# Design review: a minibinder against a Cystobacterineae thioesterase family protein

The binder covers an exposed strand of this Cystobacterineae thioesterase family protein, the helix beside it and the flanking loops.

Target sequence: MSNASLKDFPVVVSFPVHWSEMDAYGHVNNARTFTWFESARIAYMARIGLVGPSAAGADTTMADGVGPILANTHADYLKPVVFPVNLVAGARVTRVGNSSITFEHVVAGADDGVLYTRGGSIVVTLRYATHEKVPVPPAVRAAIETLEGRG

Starting binder: SEEEEQIRALRERHEARLAALKARLASLKAQLAAEKAENNDQARIAELRQQILATFIQIQRAMARYQAELANFGGPDFHVNFTFDLSELDFS

Modelled complex:
Amino acid sequence: MSNASLKDFPVVVSFPVHWSEMDAYGHVNNARTFTWFESARIAYMARIGLVGPSAAGADTTMADGVGPILANTHADYLKPVVFPVNLVAGARVTRVGNSSITFEHVVAGADDGVLYTRGGSIVVTLRYATHEKVPVPPAVRAAIETLEGRG
Amino acid sequence: SEEEEQIRALRERHEARLAALKARLASLKAQLAAEKAENNDQARIAELRQQILATFIQIQRAMARYQAELANFGGPDFHVNFTFDLSELDFS
């Protein structure tokens, strides 16, 4: 609760919640949360140049074949999502290691800021052709510093 | 109970999907080993490594989805945490 507010998340993606997503227990299936986290993380990674646009290959990498692989993901389910609500999913980076990037995620009400889910993830930077861990590329590190207001 | 049967059905579907993905991963690793031993064609090796990576990502998504679906039965304040064994990608 004393955590990050949405204004601390430089990347936010919006999602409507539809009545058809409600299950027999009266709330949206919690599996949707990882989809929301993934969407926010991918949007962040696109902004920093770690993933690129591609019409033929949505699993694109930087031109030199470096890209992310998920090493960890976690979530606390704090409040069930119940129609009607508009949601936002936020992503920010809290740490950049030598070959890793640590994300924080939230899912909150777009209109009221009520927190439904919080969590995080860690990605590792790989050269996809060899599966070798590589250092976070300097351009990506610099873009993170800029996006988070540290540089 | 109905809830117990729903959880059992969910687990069985998950285990079947996971077994299929792990079998595909093992088959791709065997093909990579054979390619390295027989032809050592770098373009083919790169293609197999991409398919291995894609299959590993499908496994990650299946595991995360399963635990999140289990959370529908877990009540309030449910926590999920996955750490993935990236050594599955290393076979030098």

The binder's single strand pairs with target residues A71 to Y77, its second helix lies across target N30, F34 and I69, and its tail reaches target H131. All structures and binding outcomes here are computational predictions, and none has been measured. Each mutant is built on and compared with the baseline, the best design so far. Mutations always refer to the binder.

## 1. Q60Y

I'd call Q60Y a loser for predicted binding, by a wide margin. In the second helix, Q60 hydrogen-bonds to the backbone of target L70. The mutant cannot be placed reliably on the target, so it is only an inference that tyrosine is too bulky or cannot reproduce that bond.

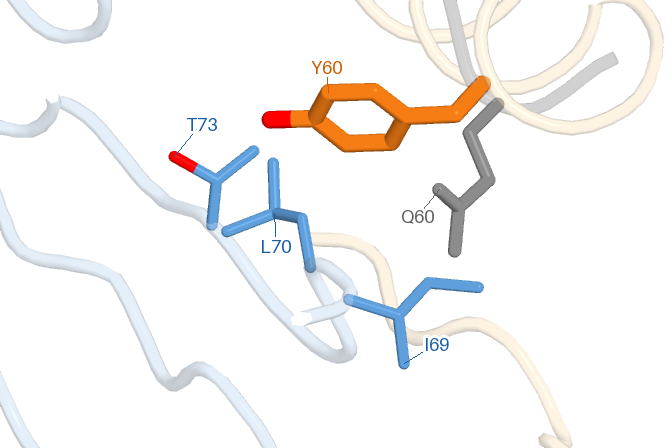
Q60Y, with the old side chain in gray, the new one in orange, and target I69, L70 and T73 in blue. Here and below, any dashes link polar atoms that lie close in one sampled model; the text counts only contacts that most of the models share.

## 2. L89M

With L89M in place, the binder is predicted to bind worse. Methionine keeps this tail position's packing and backbone hydrogen bond with target H131, and also reaches target I69. The contacts don't explain the loss, though ordering a more flexible side chain may carry a cost.

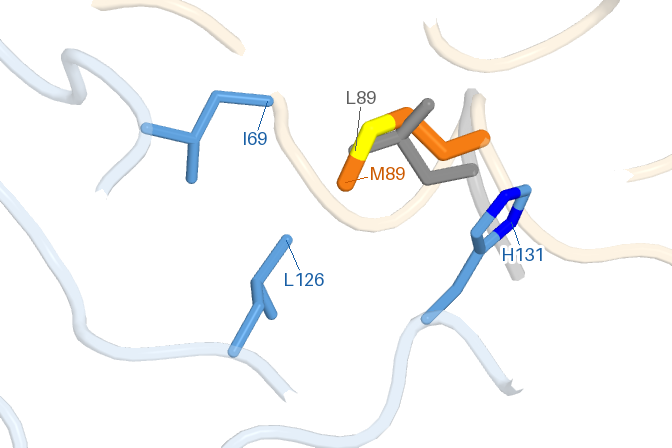
L89M with target I69, L126 and H131.

## 3. Q60V/F73Y/N81I/L86Y

What Q60V/F73Y/N81I/L86Y does to computed binding is reduce it sharply. In the baseline, Q60 and N81 hydrogen-bond to target L70 and N72 respectively, F73 rests on target Y25, and L86 sits against target I69 and V124. No trustworthy pose emerges for the mutant. Valine and isoleucine cannot make those side-chain bonds, but no single mutation can be blamed.

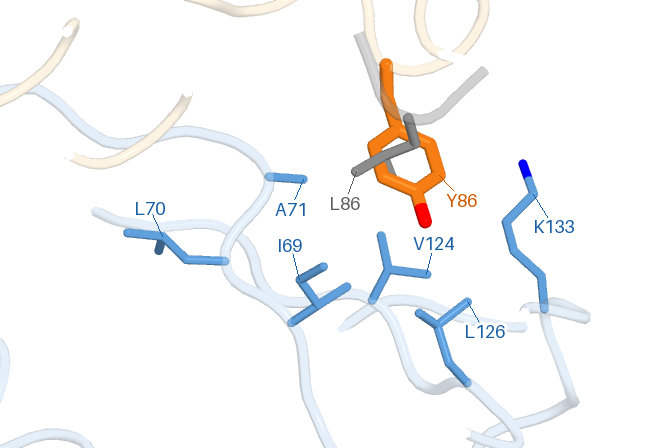
L86Y with target I69, L70, A71, V124 and L126.

## 4. E69L/D77P/H79E/N81T

I'd call E69L/D77P/H79E/N81T a loser for modelled binding. On the helix, L69 gains packing against target A31. Along the strand, P77 loses backbone pairing with target Y77, T81 loses the hydrogen bond to target N72, and E79 trades bonds to target A75 and D76 for a like charge beside that aspartate. These changes plausibly outweigh the gain together.

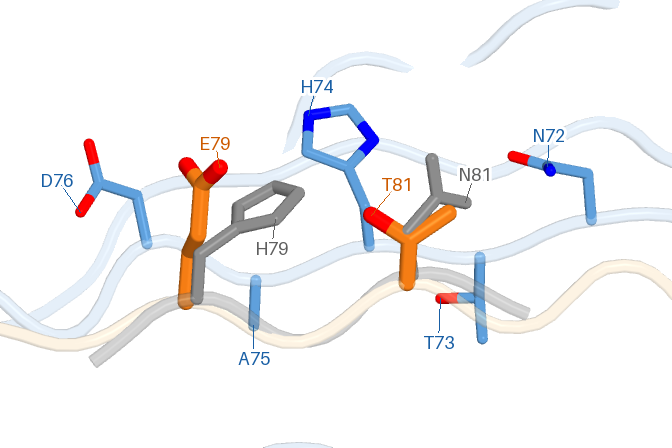
H79E and N81T with target residues N72 through D76.

## 5. E69Q

With E69Q in place, the binder is expected to bind about the same. Glutamate and glutamine both just graze target N29 and A31, so the charge at this helix position seems to matter little.

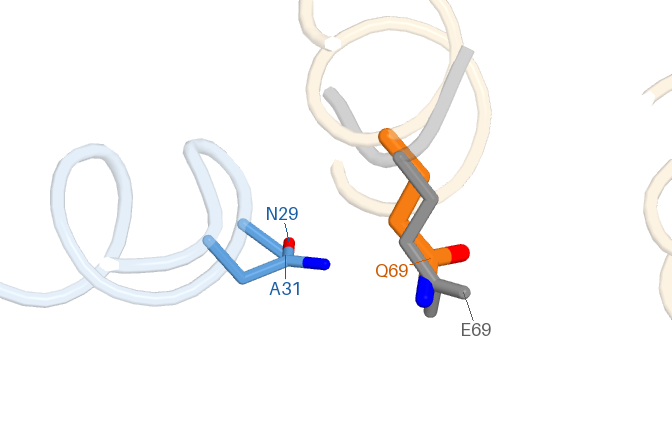
E69Q with target N29 and A31.

## 6. A68G

A68G improves predicted binding and becomes the baseline. Alanine presses against target N30, A31 and F34, whereas glycine only brushes them. Binder A71 gains a backbone hydrogen bond to target N30, although binder F84 loses contact with target T73. Glycine usually destabilizes a helix, but removing the methyl group may let this one settle more favorably against the target.

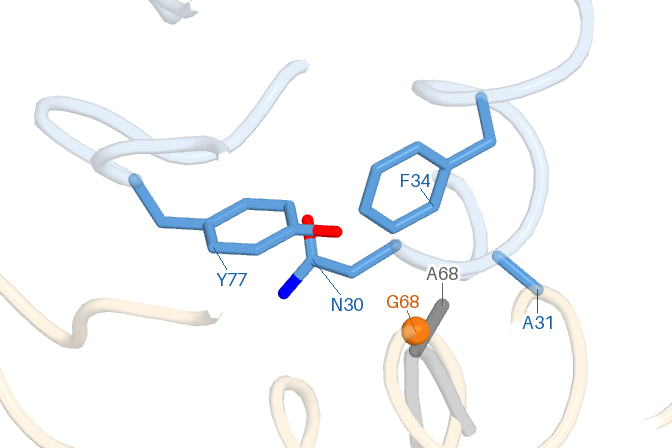
A68G with target N30, A31, F34 and Y77.

## 7. G68E

I'd call G68E a predicted loser. Glutamate contacts target N30 through F34 and hydrogen-bonds to the backbone of target T33 and F34, but binder A71 loses its bond to target N30. Burying a charged side chain in this tight spot probably costs more than the added contacts return.

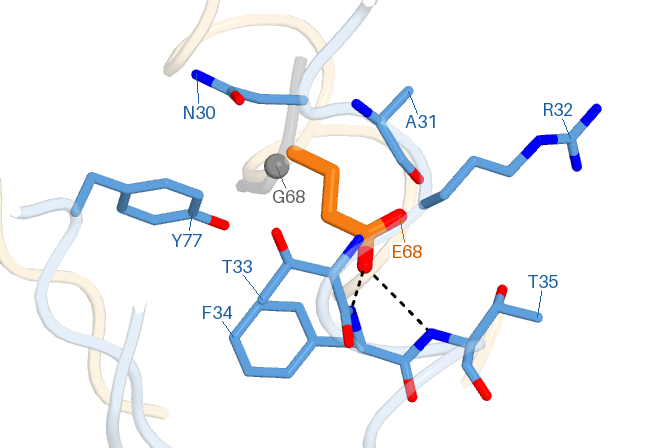
G68E with target residues N30 through T35 and Y77.

## 8. F82V

With F82V in place, the binder is predicted to bind better, and the baseline becomes A68G/F82V. Valine gives up the ring's contact with target F34 while keeping the strand's backbone bonds to target N72 and T73 and its packing against the latter. Binder F84 gains contact with target N72, and binder F78 stops packing against target Y77. Valine's strand preference or smaller size may explain the improvement.

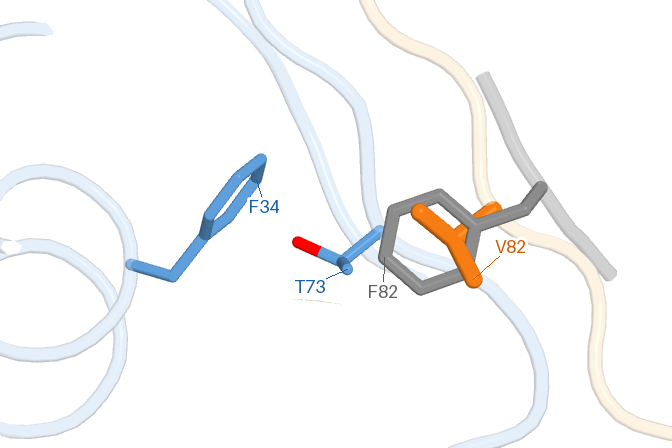
F82V with target F34 and T73.

## 9. H79K

H79K does essentially nothing to computed binding, so histidine stays. On the strand, H79 lies against target H74 and hydrogen-bonds to target D76 and the backbone of target A75. Lysine instead forms a salt bridge with target D76, apparently an even trade.

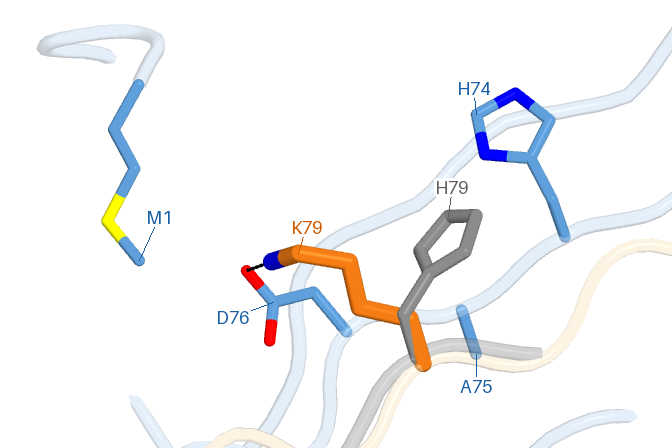
H79K with target H74, A75 and D76.

## 10. F78T

I'd call F78T neutral for predicted binding, and the baseline stands. Threonine keeps the backbone pairing with target Y77 and adds packing there. Binder A71 loses packing against target N30, and the tail's backbone bond to target H131 shifts from L89 to D90. The gains and losses seem to cancel.

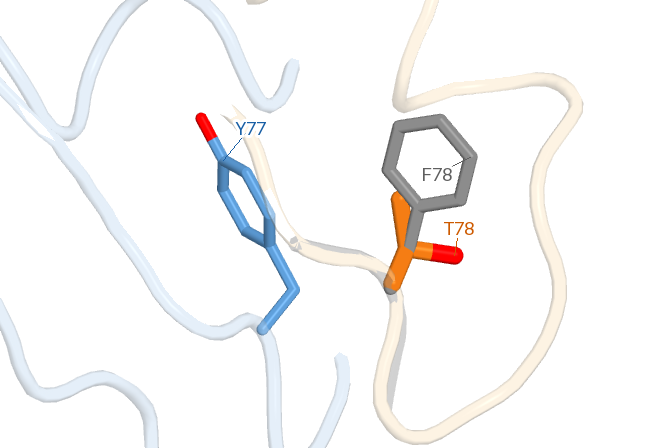
F78T with target Y77.

## 11. F56D/F73W/H79R/L89M

With F56D/F73W/H79R/L89M in place, modelled binding is far worse. D56 loses the helix's contact between F56 and target I69, while M89 leaves target H131 for target I69. W73 still rests on target Y25, and R79 exchanges histidine's hydrogen bonds for a salt bridge with target D76. Putting a charge beside a hydrophobic patch is a likely contributor, but it is not isolated, and L89M is unfavorable alone.

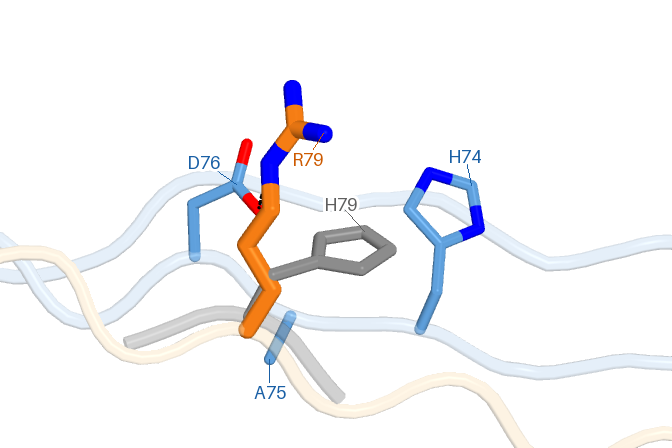
H79R with target H74, A75 and D76.

## 12. D77H

D77H leaves expected binding essentially unchanged and is not kept. Both residues pair with target Y77 through the backbone, which may be why this side-chain swap matters so little.

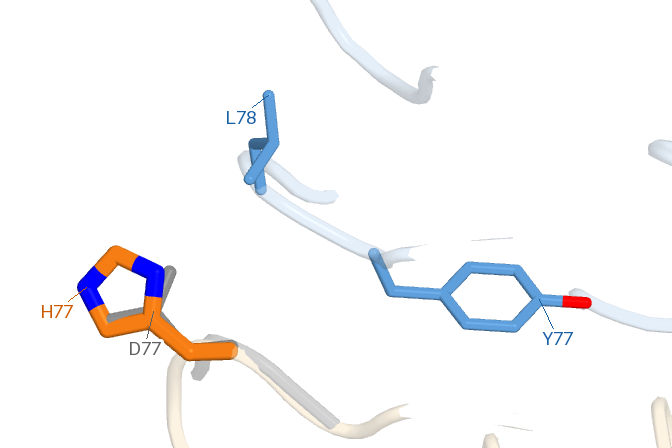
D77H with target Y77 and L78.

## 13. G68E

I'd call G68E, now on the A68G/F82V baseline, a predicted loser again. Where glycine makes only light contact, glutamate lodges against target A31 and F34 and bonds to the backbone of target A31, F34 and T35. Binder A71, N72 and F73 lose packing against target N30, H27 and Y25 respectively, suggesting that the larger residue displaces the end of the helix.

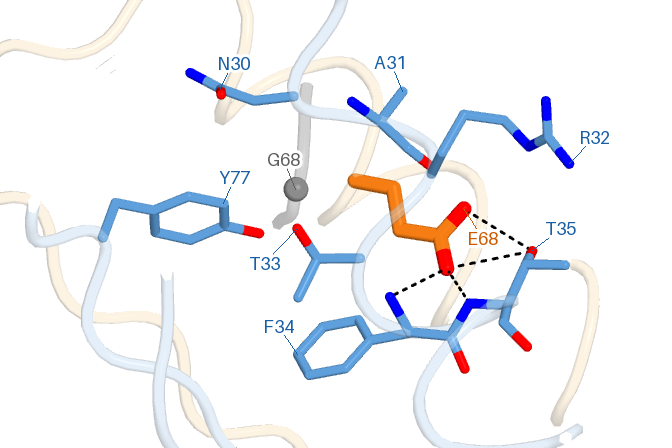
G68E with target residues N30 through T35 and Y77.

## 14. R61K/D77G/F78T/F91T

With R61K/D77G/F78T/F91T in place, the binder is predicted to bind better, and all four mutations join the baseline. G77 and T78 preserve backbone pairing with target Y77, and T78 adds packing there. Yet K61 loses the helix's salt bridge to target E38, T91 only skims target H131 where F91 packs, and binder A71 loses packing against target N30. The contacts don't readily explain the gain. F78T alone is neutral, and no single mutation can take the credit.

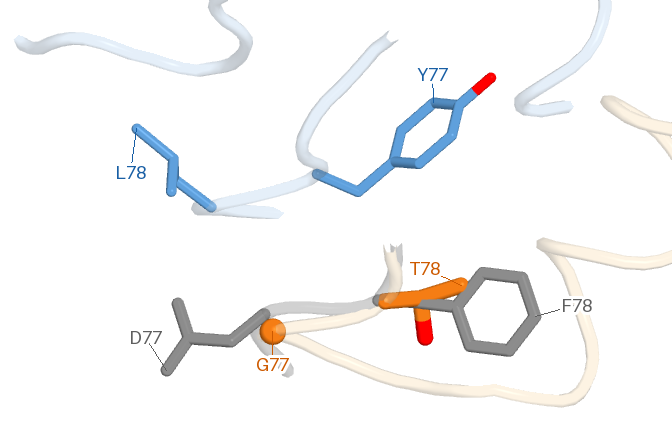
F78T and D77G with target Y77 and L78.

## 15. S92H

What S92H does to predicted binding is essentially nothing, and serine stays. Neither residue holds a lasting contact with the target from the tip of the tail.

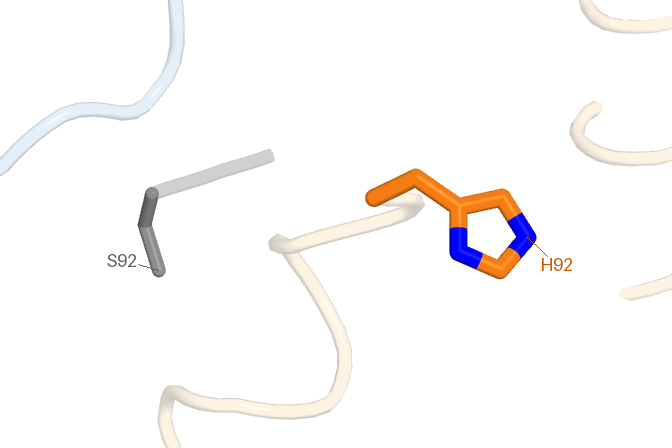
S92H, with the old binder laid onto the new pose and no target residue close enough to draw.

## 16. A64I

I'd call A64I neutral for computed binding, so it is not carried forward. Isoleucine keeps this helix position's contact with target F34 and extends to target T73. Binder V82 and F84 lose their packing against target T73, so the added bulk may simply replace contacts that the strand already supplies.

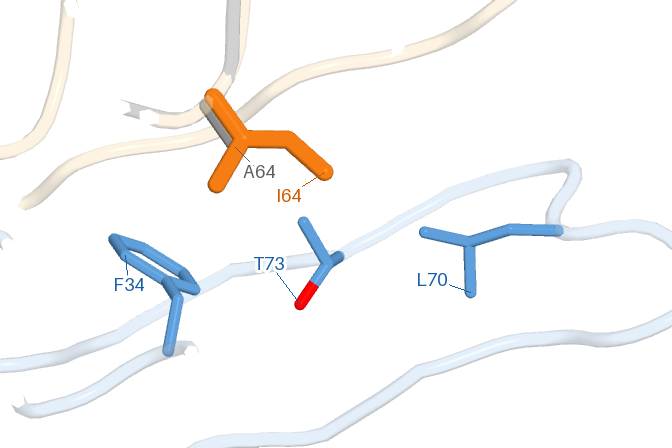
A64I with target F34, L70 and T73.

## 17. Q6R

With Q6R in place, the binder is expected to bind about the same, and the baseline stands. Q6, in the first helix, only grazes target Y25 in this baseline. Arginine is similarly peripheral, lightly touching target A24 and Y25.

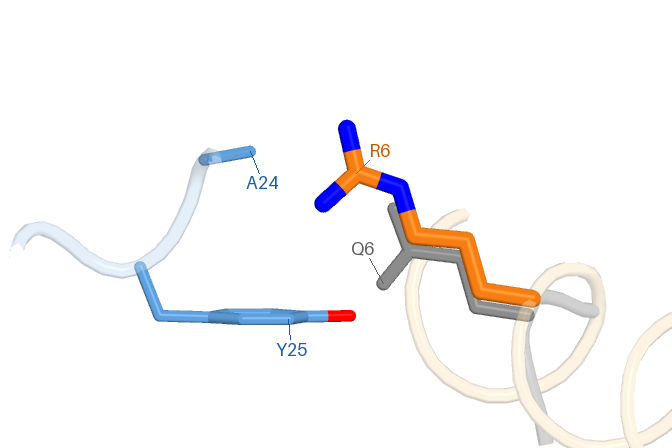
Q6R with target A24 and Y25.

## The best design and what this target wants

The best design is mutant 14, which carries R61K/A68G/D77G/F78T/F82V/F91T relative to the start. It is predicted to bind far better than the starting binder, with a confidently modelled interface.

Final binder: SEEEEQIRALRERHEARLAALKARLASLKAQLAAEKAENNDQARIAELRQQILATFIQIQKAMARYQGELANFGGPGTHVNVTFDLSELDTS

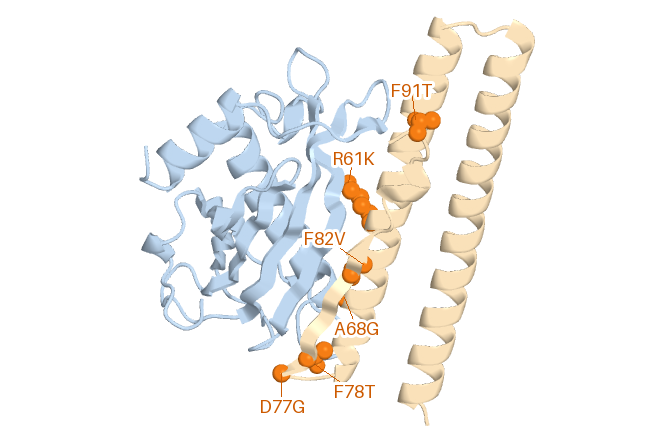
The final complex, with the target in pale blue, the binder in pale orange and the side chains that differ from the start as orange spheres.

The predictions favor a binder strand, positions 77 to 84, paired backbone to backbone with target A71 to Y77. Polar H79, N81 and T83 supply hydrogen bonds to target D76 and N72, while hydrophobic V80, V82 and F84 provide packing. Valine is preferred to phenylalanine at 82. Position 77 accepts aspartate, histidine or glycine, 78 accepts phenylalanine or threonine, and 79 accepts histidine or lysine.

On the second helix, the predictions favor glycine at 68, facing target N30 to F34, whereas 64 has room for isoleucine. The best design retains hydrophobic F56, I57 and L86 around target I69, Q60 bonded to the backbone of target L70, and R49, I52 and L89 against target H131. Binder N72 bonds to target N29 and N30, and aromatic F73 covers target Y25. Most of these retained residues are supported by modelled contacts rather than individual mutants.

The predictions disfavor glutamate at 68, tyrosine at 60 and methionine at 89. Aspartate at 56, valine at 60, proline at 77 and glutamate at 79 are also suspect, though seen only in combinations. Extra contacts alone are a poor guide on this surface: the predictions favor small side chains at 68 and 82, with the backbone pairing intact.